Interviewer: What is the target?

Designer: It is a bacterial GIY-YIG domain-containing protein, possibly just one domain of it. The site is a helix with a neighbouring loop and strand.

Interviewer: The target sequence is MDAKLEAQTDTNSKPWCVYVLRCRNNSFYIGITNNLEKRLEQHTLGTGSKFVRSWRPFELVKTIPCSDSGEARRLEYDLKRLTRKKKIEVLELRMGR

The starting 69-residue minibinder is SEDVLVAALTRIIRRRGTGSPIVRANVEYLIRRMRSPEALRRLLRGIRTSPAYRSYAPLIRRVIREREQ

Structure prediction before any mutation:
């Protein structure tokens, strides 16, 4: 409650986040958005990225709140450069599946 | 928290019904991965009025039972 309230009073904008999907081929897709539920709908319907469309079904495995789009873009860039093993370690992802 | 998943799945099911086979498969996959019986119950309530309720409710109830043993 308090974190959501503070975000709305501070920026008066939709909250940004980095999100991580695990796709059918066990790859991780990393994206950013200020409306995660709508973005998940787009990916599920196949109107998101071509990569996610091709490798459905997917699951959401991590969400990282960001203060603005700039932070989200920088974090996305940093995470995309990591190897799969490093992504799992840094993001504290569960491996069972 | 599974609040985003409940919101996303509710939105998808209400707007698209059962959808294409691949859409349905992804929706079912997400439901099977959910851990919270309370979140699953919120999903059930959120889709009660959808034409797809009958298609998804049995799965959602089964997953609830599995989480509560």
């Amino acid at each position: 409650m308090d974190a959501k309230l503070e975000a709305q009073t501070d920026t008066n904008s939709k909250p940004w986040c980095v999100y991580v999907l695990r796709c059918r081929n066990n790859s991780f897709y990393i994206g950013i958005t200020n409306n995660l539920e709508k973005r998940l709908e787009q990916h599920t319907l196949g109107t998101g990225s071509k990569f996610v469309r091709s490798w459905r079904p997917f699951e959401l495995v991590k969400t990282i709140p960001c203060s603005d789009s700039g932070e989200a873009r920088r974090l996305e860039y940093d995470l995309k450069r990591l190897t799969r093993k490093k992504k799992i370690e840094v993001l504290e992802l569960r491996m069972g599946r | 928290s599974e609040d985003v998943l409940v919101a996303a799945l509710t939105r998808i099911i209400r707007r698209r019904g059962t959808g294409s086979p691949i859409v349905r498969a992804n929706v079912e996959y997400l439901i099977r991965r959910m851990r919270s019986p309370e979140a699953l119950r919120r999903l059930l309530r959120g889709i009660r009025t959808s034409p797809a309720y009958r298609s998804y409710a049995p799965l959602i109830r089964r997953v609830i039972r599995e989480r509560e043993q």

How do they meet?

Designer: Every structure and binding effect here is computed, not measured. The binder's first helix lies along the target's helix, which carries Leu36, Glu37, Lys38, Leu40, Glu41, Thr44 and Leu45. Its second helix reaches the target's loop at Arg56 and Pro57 and strand at Phe58 to Leu60. Each round tests one binder substitution against the parent sequence, the best so far.

Interviewer: Predict the consequence of Ile12 to Phe for target engagement.

Designer: Probably much weaker engagement. Ile12, in the first helix, rests against target Glu41 and Thr44. With Phe, no reliable bound arrangement emerges, perhaps because the ring is too bulky.

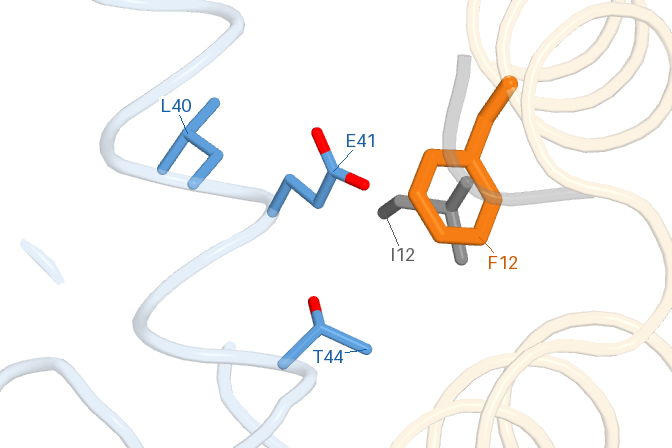
Ile12 to Phe, with the old side chain gray, the new one orange, and target Leu40, Glu41 and Thr44 blue. Each close-up shows one of several predicted models, with close polar atoms joined by dashes; only those that persist from model to model count as bonds in the text.

Interviewer: Should I expect Ala8 to Leu to boost binding?

Designer: No, expect a steep decline. Ala8, a turn earlier, sits against target Glu37 and Leu40, and with Leu the model cannot place the binder convincingly. There may be little room beyond a methyl group.

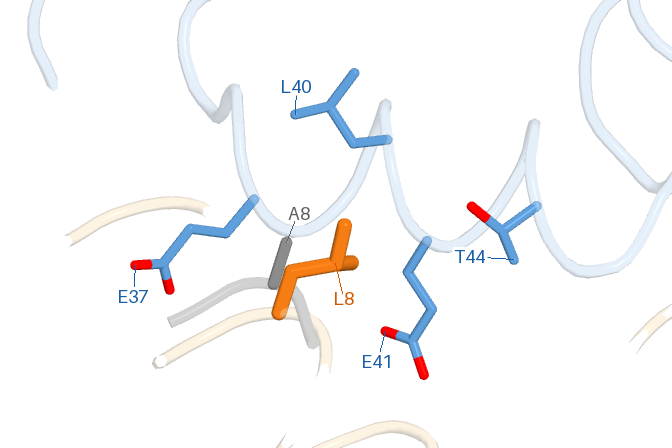
Ala8 to Leu, with target Glu37, Leu40, Glu41 and Thr44.

Interviewer: I'm worried Arg11 to Asp might wreck binding. Should I be?

Designer: Yes, binding is predicted to worsen sharply. Arg11, also in the first helix, forms a salt bridge with target Glu41. Asp leaves the binding mode uncertain, plausibly because its negative charge is repelled by this acidic patch.

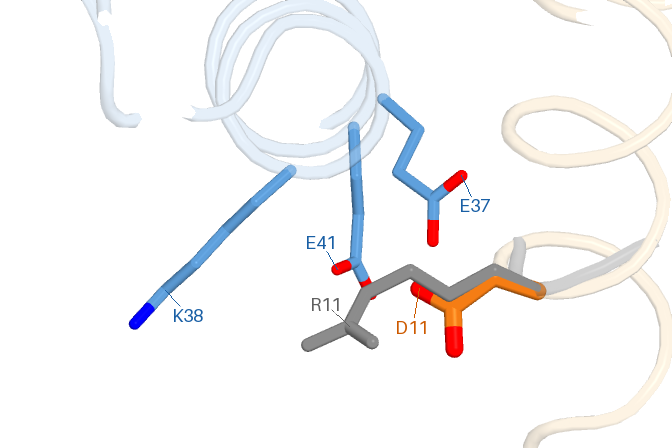
Arg11 to Asp, overlaid on the parent's pose, with target Glu37, Lys38 and Glu41.

Interviewer: If we introduced Ala25 to Asp, should we expect the binder to improve?

Designer: No, expect no meaningful change. Either residue at this second-helix position only grazes target Pro57, so the charge probably stays in solvent. Binder Arg11 gains contact with target Lys38, and binder Arg16 a salt bridge with Glu41, without evident benefit. The parent stays.

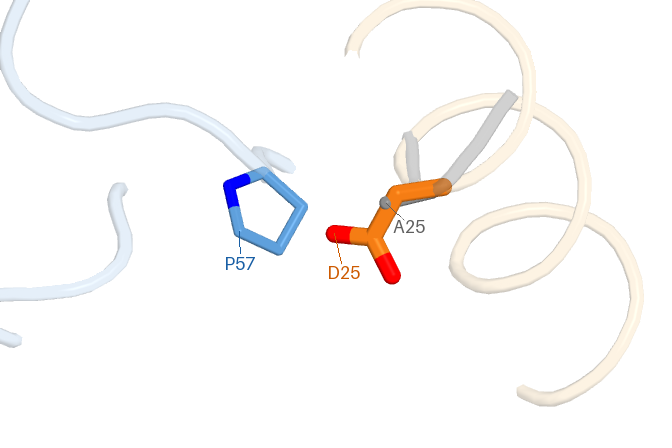
Ala25 to Asp, with target Pro57.

Interviewer: What does Arg15 to Tyr do to engagement?

Designer: It probably weakens it. Arg15, late in the first helix, pairs its positive charge with target Glu41. Tyr holds no lasting contact, so the lost salt bridge is the likely cost.

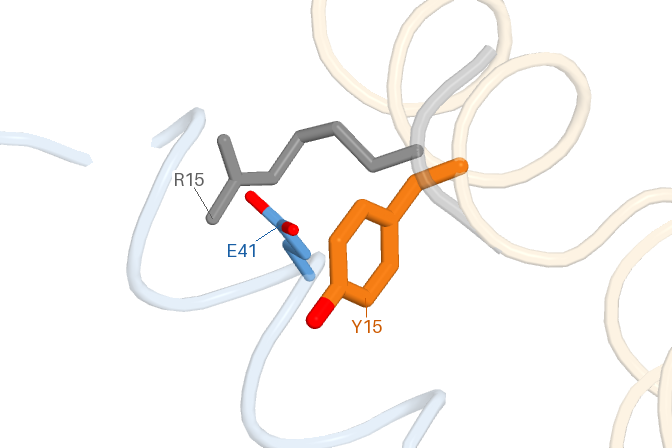
Arg15 to Tyr, with target Glu41.

Interviewer: Should I expect a boost from Ile12 to Met?

Designer: No, expect a large decline. Met still meets target Glu41 and Thr44, and binder Arg16 gains a salt bridge to Glu41, so the contacts don't explain it. A flexible chain may fill the space less well than Ile.

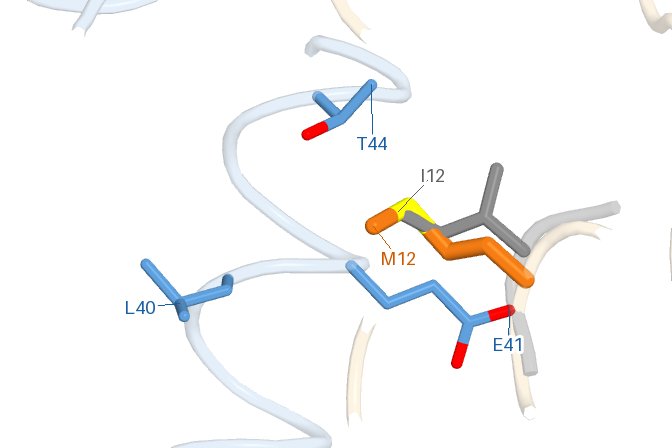
Ile12 to Met, with target Leu40, Glu41 and Thr44.

Interviewer: Should I worry about Leu30 to Ala?

Designer: Yes, binding is predicted to worsen. Leu30, in the second helix, leans on Glu59 in the target's strand. Ala loses that contact, presumably being too short to reach.

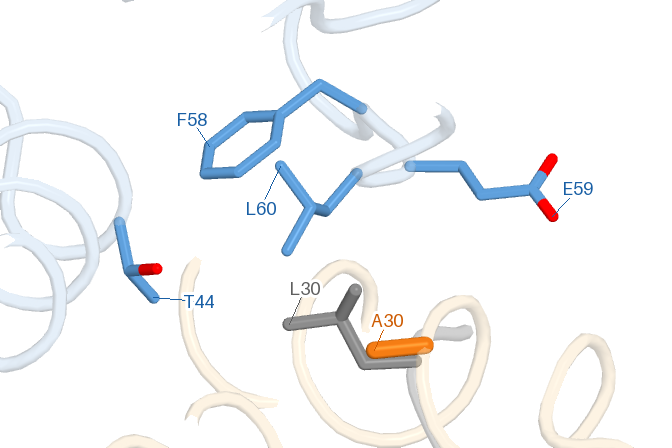
Leu30 to Ala, with target Thr44, Phe58, Glu59 and Leu60.

Interviewer: Would Ile12 to Leu improve the binder?

Designer: No, expect a decline, though milder than with Phe or Met. Leu keeps target Glu41 and Thr44 and adds Leu45, so lost contacts aren't the explanation. It matches Ile in size but branches farther from the backbone, which suggests that shape matters.

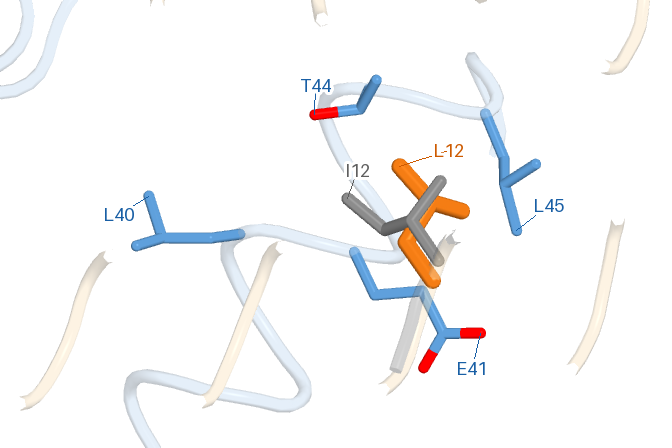
Ile12 to Leu, with target Leu40, Glu41, Thr44 and Leu45.

Interviewer: Predict the consequence of Arg11 to Asn.

Designer: Probably no change in engagement, so the parent stands. The salt bridge disappears, and Asn merely brushes target Glu41. Since Asn resembles Asp without the charge, the trouble with Asp was probably repulsion more than the missing bridge.

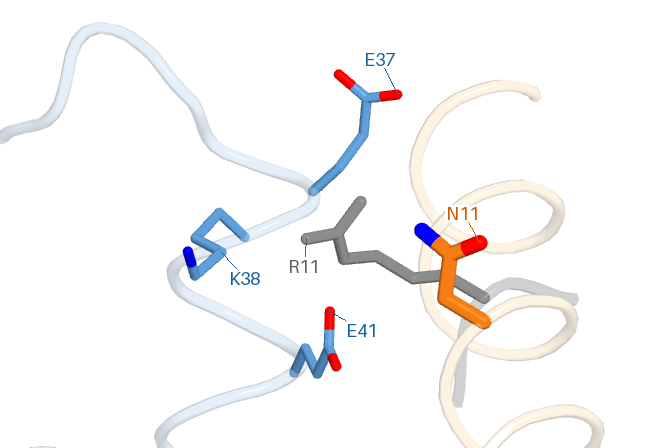
Arg11 to Asn, with target Glu37, Lys38 and Glu41.

Interviewer: Should I expect Val23 to Asp to boost binding?

Designer: No, expect a severe decline. Val23, early in the second helix, makes a hydrophobic contact with target Leu45. Asp yields no dependable complex, likely because a carboxylate is costly to strip of water beside a nonpolar side chain.

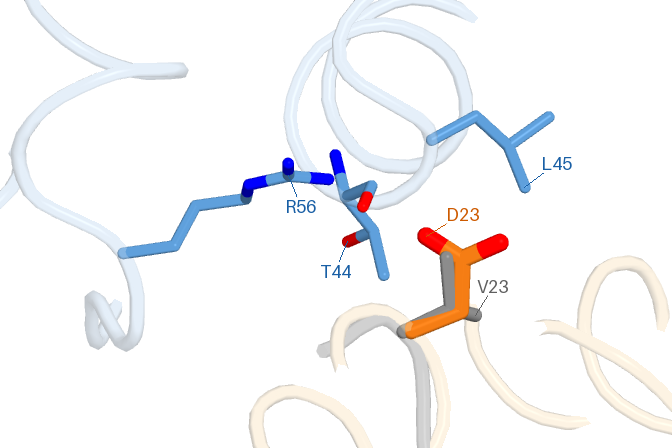
Val23 to Asp, overlaid on the parent's pose, with target Thr44, Leu45 and Arg56.

Interviewer: I'm worried Arg11 to Phe might wreck binding. Should I be?

Designer: Yes, binding is predicted to suffer badly, with no clear docking position. Phe gives up the bridge to target Glu41, but so does Asn. A rigid, nonpolar ring probably suits these charged surroundings poorly.

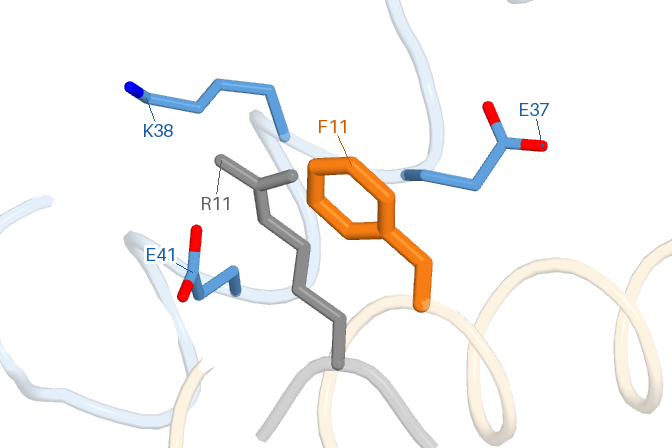
Arg11 to Phe, with target Glu37, Lys38 and Glu41.

Interviewer: If we introduced Arg11 to Gln, should we expect improvement?

Designer: No, expect about the same binding, and the parent is kept. Gln trades the salt bridge for glancing contact with target Glu37 and Glu41, while binder Arg15 comes near the like-charged target Lys38. Again, a neutral polar side chain seems sufficient.

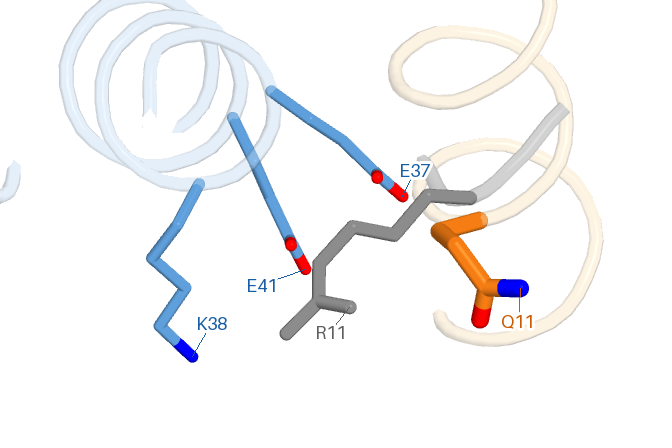
Arg11 to Gln, with target Glu37, Lys38 and Glu41.

Interviewer: Predict the consequence of Val27 to Thr for engagement.

Designer: Probably stronger engagement, and this becomes the parent sequence. Thr adds a hydroxyl to a Val-like shape in the second helix, yet both only skim target Thr44. The gains lie elsewhere: binder Asn26 hydrogen-bonds to Thr44, Arg11 meets target Lys38, and Arg16 bridges to target Glu41. The Arg contacts also appear with Ala25 to Asp, so the hydrogen bond is the likelier contributor.

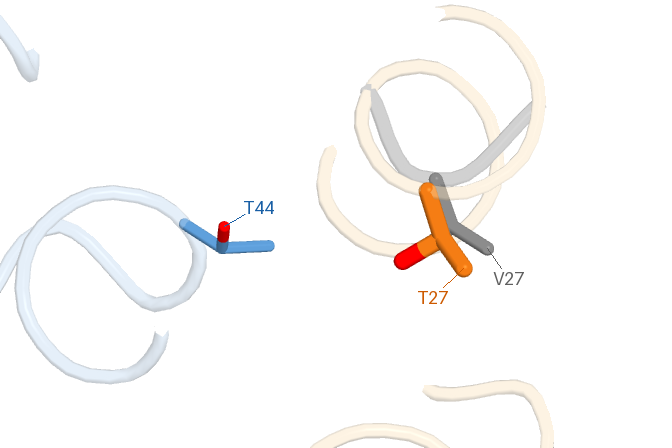
Val27 to Thr, with target Thr44.

Interviewer: Should I expect Leu30 to Arg to boost binding?

Designer: No, expect a large drop. In the new parent, Leu30 lightly contacts target Thr44, Phe58, Glu59 and Leu60. Arg could in principle pair with Glu59, but the model finds no trustworthy placement for the binder. Taken with Ala, this suggests a need for a moderately large, nonpolar side chain.

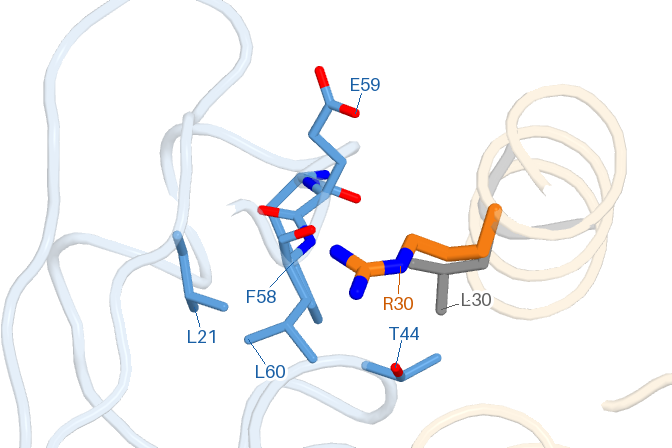
Leu30 to Arg, overlaid on the parent's pose, with target Leu21, Thr44, Phe58, Glu59 and Leu60.

Interviewer: Is Ala7 to Gln cause for concern?

Designer: Yes, binding is predicted to worsen. Ala7, in the first helix, lies snugly against target Glu37, whereas Gln hardly reaches it despite being longer. A small side chain may allow a closer fit.

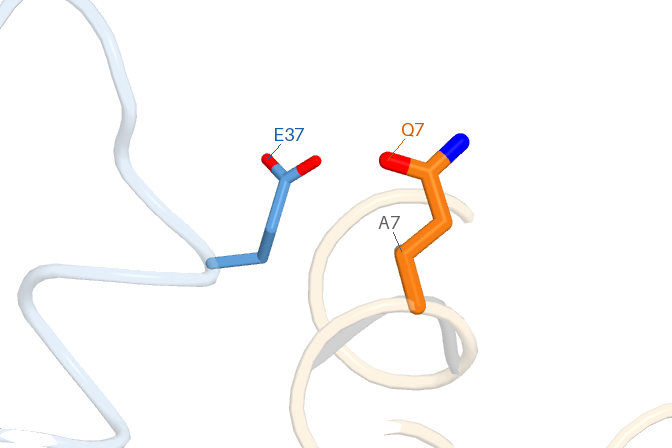
Ala7 to Gln, with target Glu37.

Interviewer: If we introduced Ile12 to Val, should the binder improve?

Designer: No, expect a major decline. Val keeps Ile's branching but is a carbon shorter, and the fit against target Glu41 and Thr44 gives way to an unresolved binding mode. Both length and shape appear to matter here.

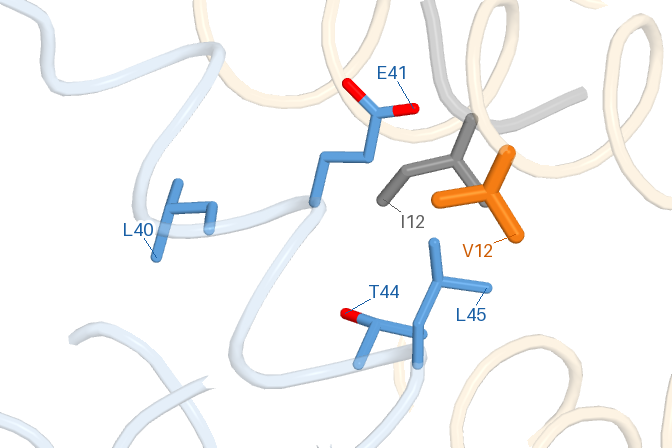
Ile12 to Val, with target Leu40, Glu41, Thr44 and Leu45.

Interviewer: Predict the consequence of Ile22 to Pro.

Designer: Probably stronger engagement, so it joins Thr27 in the parent sequence. Both residues rest on Arg56 in the target's loop, so contacts don't account for the gain. Proline restricts the backbone, and near the start of the second helix it may steady the bound shape.

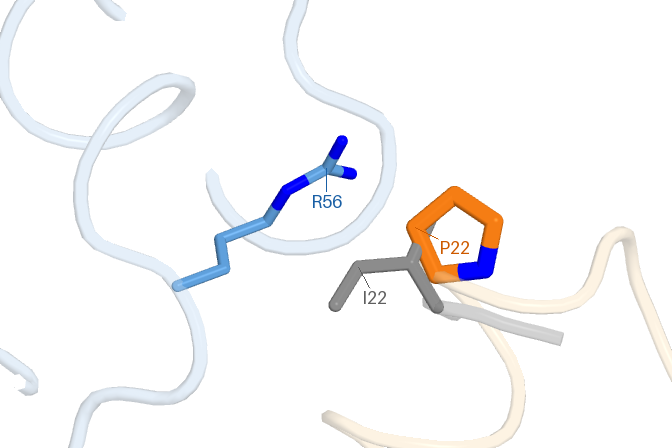
Ile22 to Pro, with target Arg56.

Interviewer: Should I expect Ala8 to Ser to boost binding?

Designer: No, expect a decline. Ser keeps contact with target Glu37 and Leu40 and hydrogen-bonds to the Glu37 backbone, while binder Val4 also reaches Glu37. However, binder Arg16 loses its bridge to Glu41, and Val23 its contact with target Thr44. As with Leu, anything beyond a methyl may shift how the helix sits.

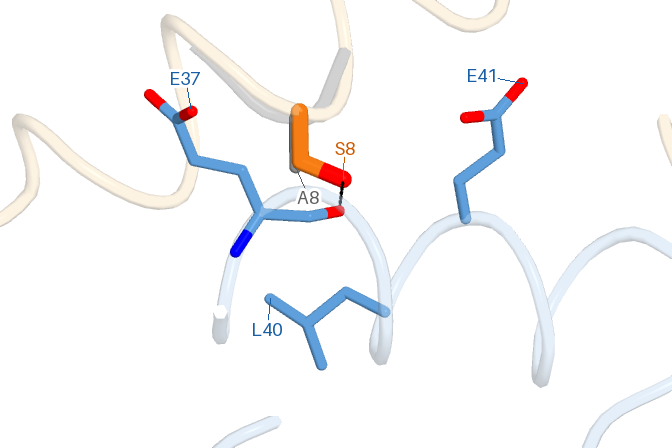
Ala8 to Ser, with target Glu37, Leu40 and Glu41.

Interviewer: Which design comes out best overall?

Designer: The one carrying Val27 to Thr and Ile22 to Pro. It is predicted to bind far better than the start, with a confidently modelled interface. Its sequence is SEDVLVAALTRIIRRRGTGSPPVRANTEYLIRRMRSPEALRRLLRGIRTSPAYRSYAPLIRRVIREREQ

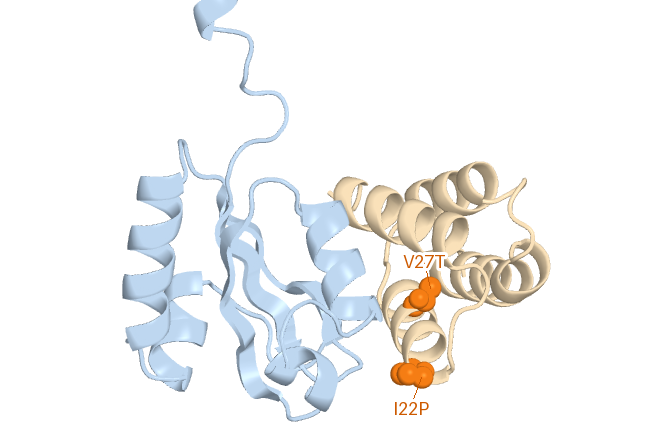
The final complex, with the target pale blue, the binder pale orange, and the changed side chains as orange spheres.

Interviewer: So what does this target want from a binder?

Designer: Along the target's helix, the predictions favor Ala at binder positions 7 and 8, against Glu37 and Leu40, and specifically Ile at 12, against Glu41 and Thr44. They favor Arg15 for its salt bridge to Glu41, while position 11 accepts Arg, Asn or Gln.

In the binder's second helix, they favor Pro22 by target Arg56, nonpolar Val23 against Thr44 and Leu45, Thr at 27 and Leu at 30. Binder Asn26 hydrogen-bonds to target Thr44 and the Phe58 backbone, Tyr29 covers Pro57 to Glu59, and Arg33 pairs with Glu59. Those residues, like binder Val4 and Arg16, contribute modelled contacts but are untested by substitution.

The predictions argue against larger side chains at 7 and 8, Asp at 11 or 23, aromatic rings at 11, 12 or 15, and shrinking or charging Leu30. Even near matches for Ile12 are predicted to weaken binding.